Designing a minibinder against an Aeoliella leucine carboxyl methyltransferase

The target is a leucine carboxyl methyltransferase from Aeoliella, or possibly just one domain of it. The site lies near its amino terminus, where a loop runs into a helix rich in aromatic side chains, with several arginines close by.

The target sequence is: MAAIGWFGYARLAYFSQPQHERMLYKQIRKQPPQRIVEVGIGSTERAVQLIRVAQRYRTDSPISYTGFDCFEERPAGAAPLPLIHAHRQLQLTGARVRLVPGFPAATLPQLANSLQRTDMMLISSDVDDASLEKAWFYMPRMCHEQTLVLRELRVSDEQSRFELISQAELQRRAEVRTKRAA

The starting binder, 65 residues long, is: VKIEPYDEDRMNLITSDDGTVYGLGAILEDGEPRELLFDRDSDPVEVTDPKVVAAARRYAREYFR

The predicted pose of the binder on its target:
């Protein structure tokens, strides 16, 4: 898949839909990540565009993308995400792609130690805070002090937004979930 | 001055008579059509060429008519 064209960033950052995702592309240009993690894949198309923008502005290393999702086993109210198709589409970017099927509460703890030094972590609105259970405890070890952690929140049926989670707030969330589980 | 499609939607190319290429899009600002112009780094740019500005403004008005 060809790199994003000369004006492709402008299209994504200023004109793309849904509008709340435009800020993601602006953040990637401002602080280009190498290692990207999605907890709940928003969509394959979005993931491809995140990678392509990162590739445009981080030319010194290959992009690494890890996506946690239930894929075909998503809850009955959600459209299934075919794993093989998603993997094929993401591989076309040339990034190092790892798709991790299963509930993030179970799978994220198993991989967290291999995902240290994550530069950008997105948590989809399709994954509520409670469903992550003990996985919250593992998230701080994946981060460094400059990691961008972005939480997608559904504001209404037609509107969503991203909220930046500070490392201090991420640590507080990790500690709360640990106390509940104990 | 030439305007042509760049990609799928909401973005076009506008080329000045001297051959300079800009990205071109249209928005509504307070209900009024406005043009947005971009350089090759995808940065918003203030263009002074009056032919480019006039063509871009005409494009934006037609986009939202």
């Amino acid at each position: 898949m060809a790199a994003i064209g000369w004006f492709g960033y402008a299209r994504l950052a200023y004109f793309s839909q849904p509008q709340h995702e435009r800020m993601l592309y602006k953040q990637i240009r401002k602080q280009p990540p190498q290692r990207i993690v999605e907890v709940g894949i928003g969509s394959t198309e979005r993931a491809v565009q995140l990678i392509r923008v990162a590739q445009r502005y981080r030319t010194d290393s290959p992009i690494s993308y890890t996506g946690f999702d239930c894929f075909e086993e998503r809850p009955a109210g959600a459209a299934p995400l075919p794993l093989i198709h998603a993997h094929r589409q993401l591989q076309l970017t040339g990034a190092r792609v790892r798709l991790v099927p299963g509930f993030p509460a179970a799978t994220l703890p198993q991989l967290a130690n291999s995902l240290q030094r994550t530069d950008m972590m997105l948590i989809s609105s399709d994954v509520d805070d409670a469903s992550l259970e003990k996985a919250w405890f593992y998230m701080p070890r994946m981060c460094h002090e400059q990691t961008l952690v972005l939480r997608e929140l559904r504001v209404s049926d037609e509107q969503s937004r991203f909220e930046l989670i500070s490392q201090a707030e991420l640590q507080r969330r990790a500690e709360v979930r640990t106390k509940r589980a104990a | 001055v030439k305007i042509e499609p760049y990609d799928e939607d909401r973005m076009n190319l506008i080329t000045s008579d001297d051959g300079t290429v800009y990205g071109l899009g249209a928005i509504l600002e307070d209900g009024e059509p406005r043009e947005l112009l971009f350089d090759r780094d995808s940065d918003p740019v203030e263009v002074t060429d009056p032919k480019v500005v006039a063509a871009a403004r005409r494009y934006a008005r037609e986009y939202f008519r």

All the structures and binding effects here come from computation rather than measurement.

At the start, the binder lays its strands across target Phe7 and Phe15. Binder Tyr6, Leu13 and Val21 meet Phe7, binder Ile27, Leu36 and Phe38 meet Phe15, and binder Met11 reaches both. A binder loop from Arg40 to Pro44 extends the interface toward target Trp6, Tyr9, Ala10, Tyr14 and Arg29. Each round makes one mutation in the parent sequence, meaning the best binder so far, and is judged against it.

Consider first Asp7→Leu, which is predicted to improve binding. Neither side chain at this binder loop position keeps a lasting contact with the target. The gains appear elsewhere: binder Tyr6 settles against target Gly8 and Arg11, and the backbone of binder Arg40 hydrogen-bonds to target Arg56. The effect is presumably indirect, perhaps a change in how the loop sits. Leu7 goes into the parent sequence.

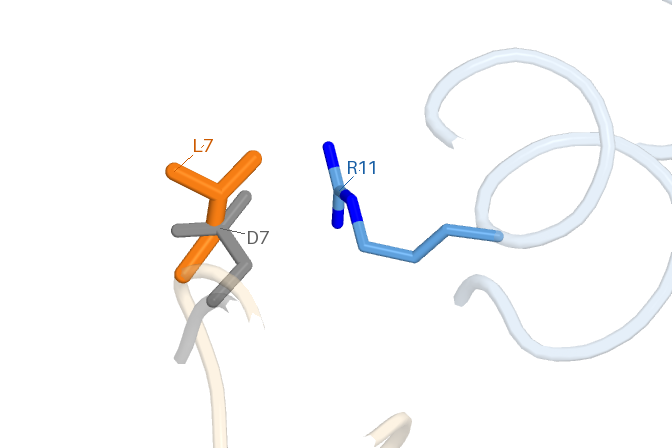
Asp7→Leu is shown with target Arg11, the old side chain in gray, the new one in orange and the target in blue. Each close-up shows one of several predicted models, with close polar atoms joined by dashes; only those that persist from model to model count as bonds in the text.

After Leu13→Arg, the binder is expected to bind far more loosely. The leucine, on the second strand, rests against target Phe7, and with arginine there the complex has no reliable modelled arrangement. Losing a hydrophobic contact may be more than this particular parent sequence can bear, though there are no new contacts to check that against. Leu13 stays.

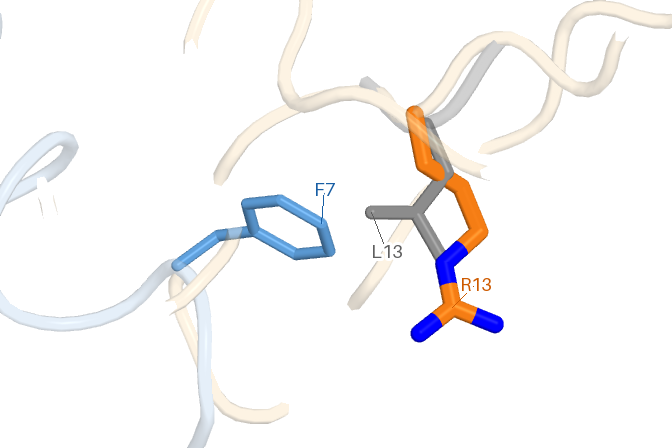
Leu13→Arg is shown beside target Phe7, with the variant laid onto the earlier design's pose.

Leu36→Arg is evaluated next, and the computed call is unfavorable. Leu36, on the fourth strand, belongs to the binder's hydrophobic patch around target Phe15. The arginine variant cannot be placed on the target with confidence, so it is only an inference that this version of the interface depends on the leucine. The mutation is dropped.

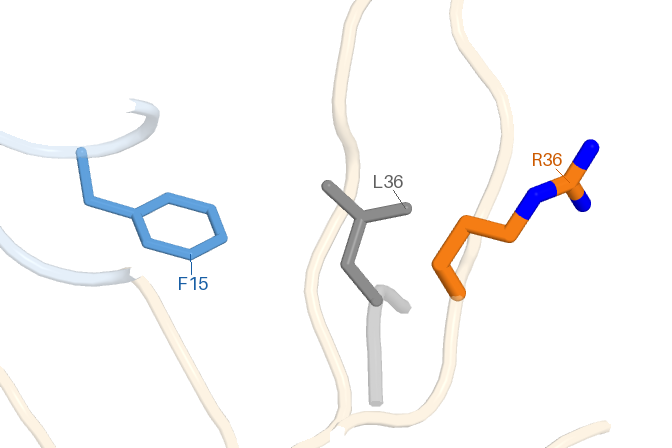
Leu36→Arg is shown with target Phe15.

Now take Arg40→Asp, which is predicted to worsen binding sharply. This binder loop arginine lies against target Trp6 while its backbone bonds to target Arg56. With aspartate, no dependable binding mode emerges. A long arginine can spread along an indole ring, and a short carboxylate is probably a poor substitute. The parent sequence keeps Arg40.

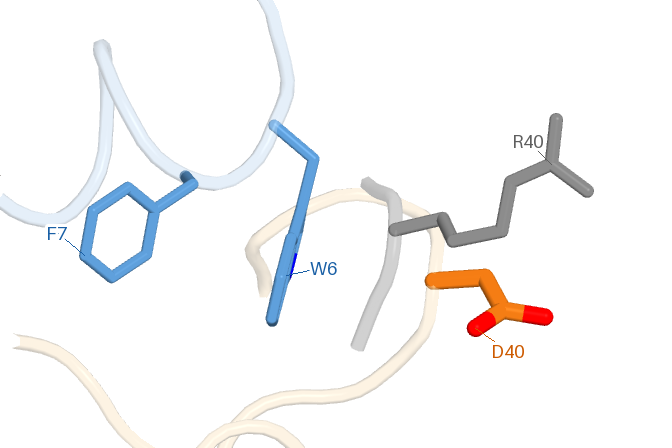
Arg40→Asp is shown with target Trp6 and Phe7.

After Tyr6→Asp, the binder is expected to bind tighter. The tyrosine, on the first strand, hydrogen-bonds to the backbone of target Ile4 and Gly8 and leans on target Phe7, Gly8 and Arg11, whereas the aspartate only grazes Phe7. The salt bridge from binder Glu8 to target Arg11 also goes, as does the bond from binder Arg40 to target Arg56. In exchange, binder Asp9 closes on target Gly5 and gains hydrogen bonds to the backbone of Gly5 and Phe7. Removing the bulky ring may let the target's loop settle around Asp9. Asp6 joins Leu7 in the parent sequence.

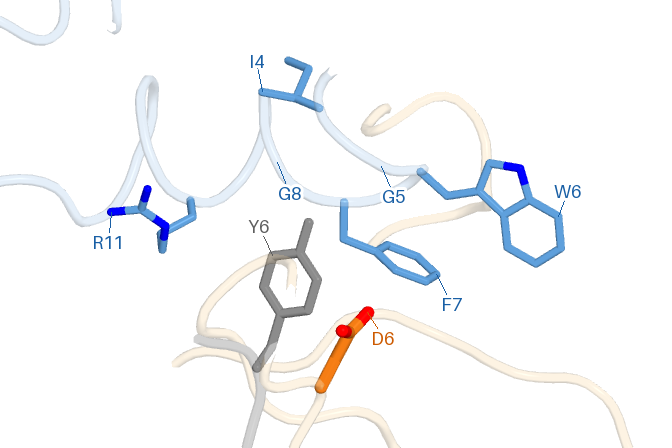
Tyr6→Asp is shown with target Ile4 through Gly8 and Arg11.

Consider Ser42→Asn, which greatly weakens modelled binding. This binder loop serine hydrogen-bonds to the backbone of target Trp6 and Ala10 and nestles against Tyr9 and Ala10. Asparagine keeps those interactions, adding contact with target Phe7 and a backbone hydrogen bond to target Arg29. However, binder Asp9 loses its bond to target Gly8, and binder Val21 comes away from Phe7. The larger side chain seems to fit at the expense of the surrounding interface, and Ser42 remains.

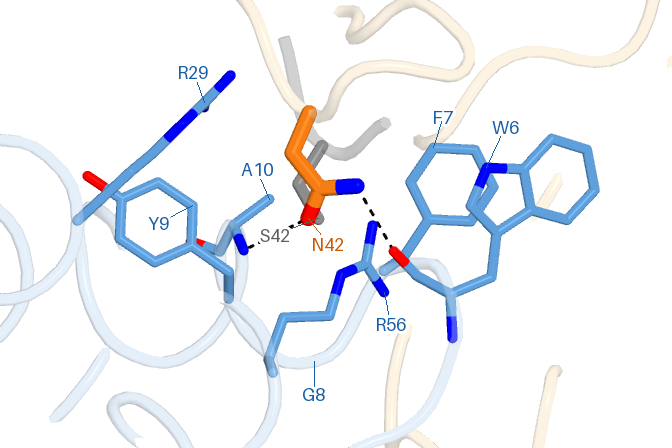
Ser42→Asn is shown with target Trp6 through Ala10, Arg29 and Arg56.

With Ala26→Pro, the binder is predicted to hold on far more weakly. The alanine only brushes target Phe15, and the proline variant finds no convincing position on the target. The likely trouble is in the binder's own third strand, since proline lacks an amide hydrogen and restricts the backbone. Ala26 is retained.

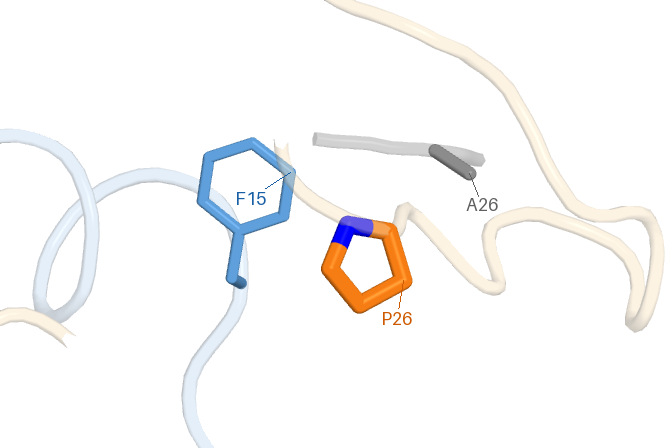
Ala26→Pro is shown with target Phe15.

For Tyr22→Phe, the computed call is strongly unfavorable. Tyr22, also on the third strand, has only marginal contact with target Phe7, yet removing its hydroxyl leaves the whole docking uncertain. The interface contacts do not explain this. The parent sequence keeps its tyrosine.

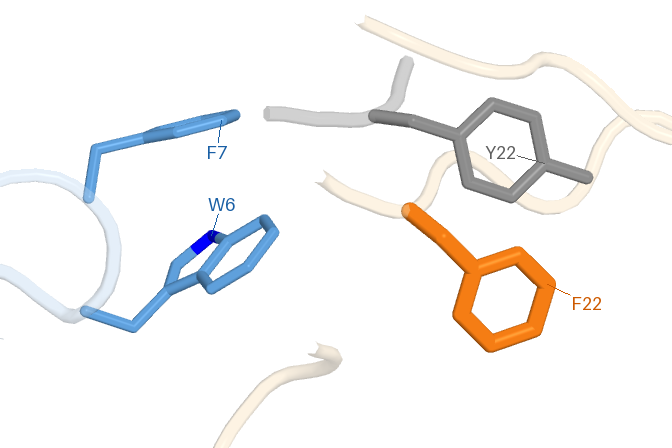
Tyr22→Phe is shown with target Trp6 and Phe7.

Next comes Gly23→Leu, which is expected to worsen binding severely. This third-strand glycine sits just within reach of target Phe7, and the leucine variant gives no trustworthy complex. A branched side chain may simply have nowhere to go, so the mutation is set aside.

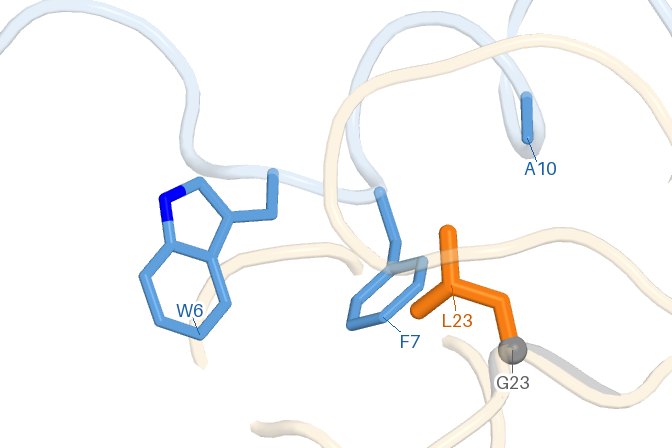
Gly23→Leu is shown with target Trp6, Phe7 and Ala10, the variant laid onto the earlier design's pose.

After Asp43→Ala, the modelled binder binds much more loosely. The aspartate, in the binder loop, forms a salt bridge with target Arg29, which alanine can scarcely reach and cannot pair with. That lost charge pair is the natural explanation, and Asp43 stays.

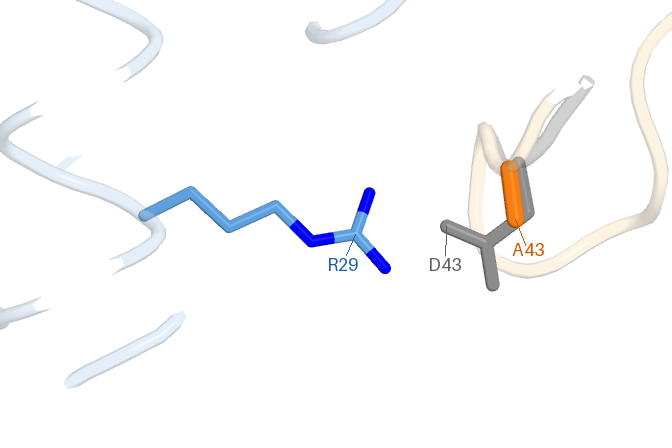
Asp43→Ala is shown with target Arg29.

Asp9→Ser is evaluated, and the prediction is neutral. The binder's loop aspartate hydrogen-bonds along the target backbone from Gly5 to Gly8. Serine gives up the glycines but keeps the bonds to Trp6 and Phe7, along with the bond from its own backbone to target Arg11. A small polar group holding the middle of that stretch appears sufficient. With no gain, the parent sequence keeps Asp9.

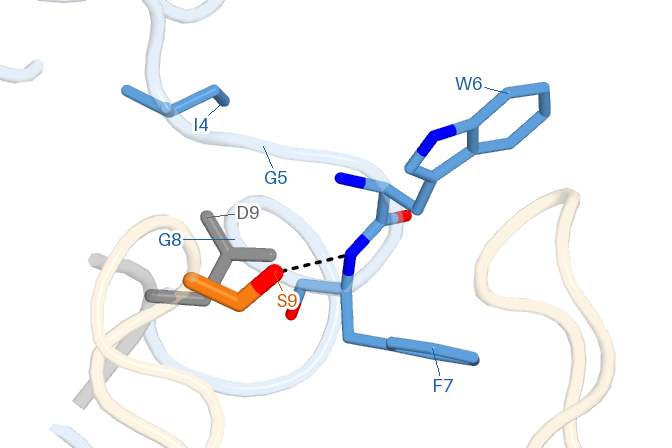
Asp9→Ser is shown with target Ile4 through Gly8.

Consider Pro44→Glu, which is predicted to cost a great deal of binding. The proline ring sits against target Tyr14, while glutamate makes no persistent contact. Proline pairs well with aromatic rings and also stiffens a loop, and either role could matter here. Pro44 is kept.

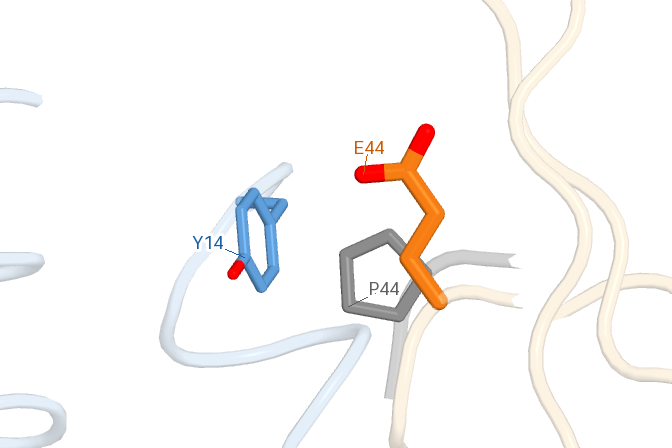
Pro44→Glu is shown with target Tyr14.

After Gly23→Ala, the binder is expected to bind far less tightly. The glycine's light touch on target Phe7 again gives way to an uncertain docking. Since a methyl group is tolerated poorly too, the position probably has no room for a side chain, or needs a backbone shape that favors glycine. Gly23 remains.

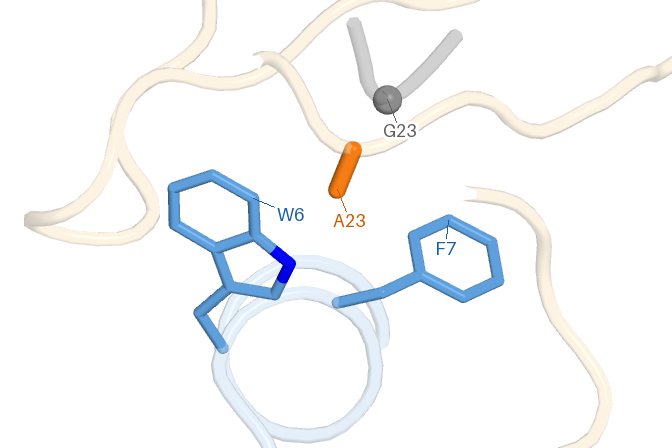
Gly23→Ala is shown with target Trp6 and Phe7.

Leu13→Arg is evaluated on the current parent sequence, and the computed call is strongly favorable. Where leucine meets only target Phe7, arginine lies against both Trp6 and Phe7, plausibly because its long chain and flat, charged tip suit aromatic rings. The same mutation was strongly disfavored earlier, and the two backgrounds differ only by Tyr6→Asp. Perhaps the rearranged contacts with the target's loop now accommodate the larger residue. Arg13 is carried forward with Asp6 and Leu7.

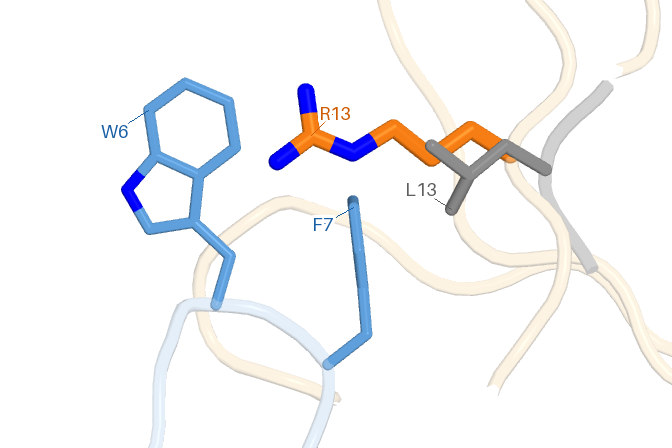
Leu13→Arg is shown with target Trp6 and Phe7.

Now consider Arg13→Tyr, which leaves predicted binding about where it is. Tyrosine keeps target Phe7 but loses Trp6, while binder Met11 picks up contact with Phe7, possibly in compensation. Neither the positive charge nor the Trp6 contact therefore looks essential, and what the two residues share is reach and a flat surface. Arg13 stays.

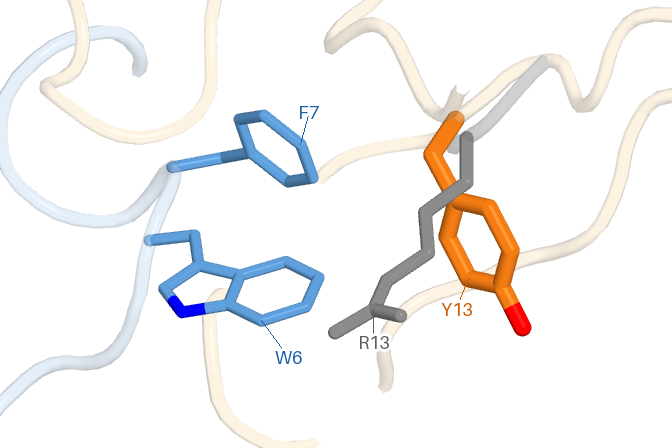
Arg13→Tyr is shown with target Trp6 and Phe7.

After Leu36→Arg on this parent sequence, the binder is expected to bind much as before. Arginine rests on target Phe15 just as leucine does. The mutation was unfavorable before Asp6 and Arg13 arrived, which suggests that a better hold on the target's loop makes this position more forgiving. It offers no advantage, so Leu36 is retained.

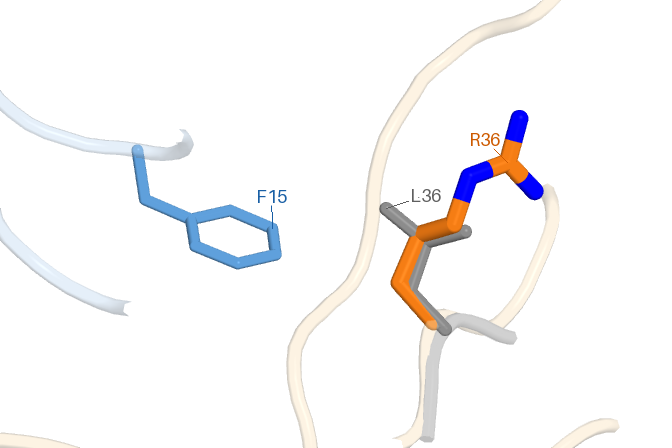
Leu36→Arg is shown beside target Phe15.

For Arg10→Asp, the computed verdict is strongly unfavorable. Binder Arg10, on the second strand, lies against target Arg11 despite their like charges. Aspartate still touches Arg11 and might seem the better partner, but no salt bridge appears. The contacts leave the loss unexplained, although arginines can stack, and another acid beside binder Glu8 and Asp9 could strain the turn. Arg10 stays.

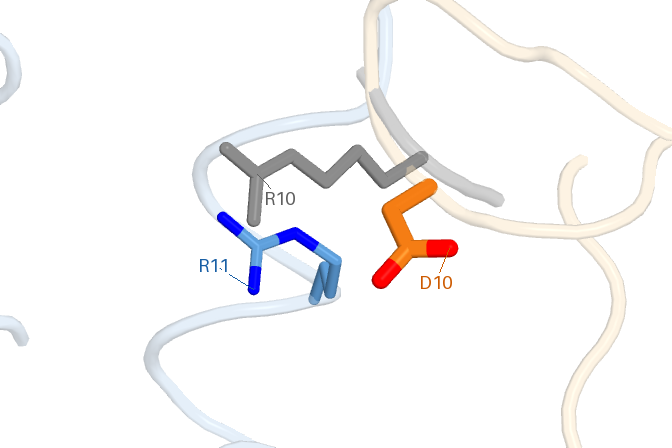
Arg10→Asp is shown with target Arg11.

Consider Glu8→Ala, which is predicted to worsen binding greatly. In this parent sequence the loop glutamate merely skims target Ala3, and alanine has no stable contact. So small a change at the interface does not account for the result, which may reflect the binder's own loop shape or charge. Glu8 is kept.

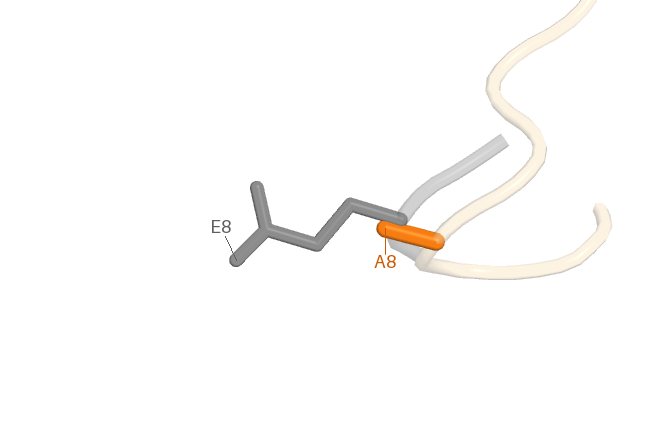
Glu8→Ala is shown with the old binder laid onto the new pose and no target residue close enough to draw.

The best design overall carries Tyr6→Asp, Asp7→Leu and Leu13→Arg. It is predicted to bind far better than the starting binder, and its interface is modelled with confidence.

Its sequence is: VKIEPDLEDRMNRITSDDGTVYGLGAILEDGEPRELLFDRDSDPVEVTDPKVVAAARRYAREYFR

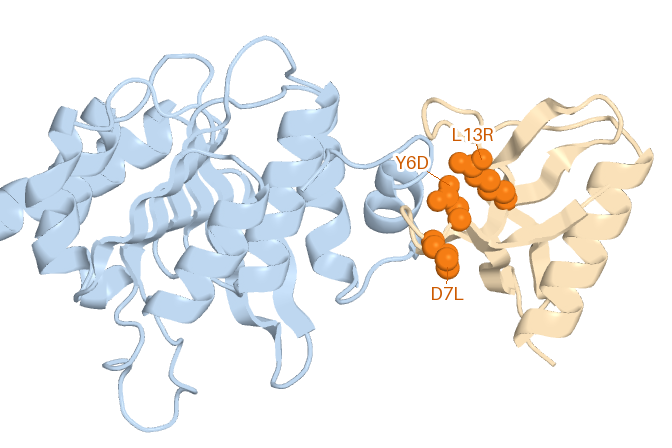
The final complex is shown with the target in pale blue, the binder in pale orange and the side chains that differ from the start as orange spheres.

For this target, the predictions favor a binder that covers the exposed aromatic rings and hydrogen-bonds to the backbone beside them. Binder position 9 suits a small polar residue, aspartate or serine, against the target's loop. Aspartate is preferred to tyrosine at binder position 6, and leucine to aspartate at position 7, both apparently acting indirectly. With those in place, position 13 favors arginine or tyrosine against target Phe7, which binder Val21 also touches. Binder Met11, Ile27, Leu36 and Phe38 give target Phe15 a hydrophobic surround, though only position 36 was varied, and it accepts arginine only in the later background.

In the binder's other contact loop, the predictions favor Arg40 along target Trp6, a compact Ser42 against the target backbone, an acidic Asp43 opposite target Arg29, and Pro44 on target Tyr14. They argue against enlarging binder Gly23, putting proline at position 26, or assuming that binder Glu8, Arg10 and Tyr22 are free to change because their contacts look slight or awkward. They also show that a mutation disfavored in one parent sequence can be worth another round once a nearby part of the interface has changed.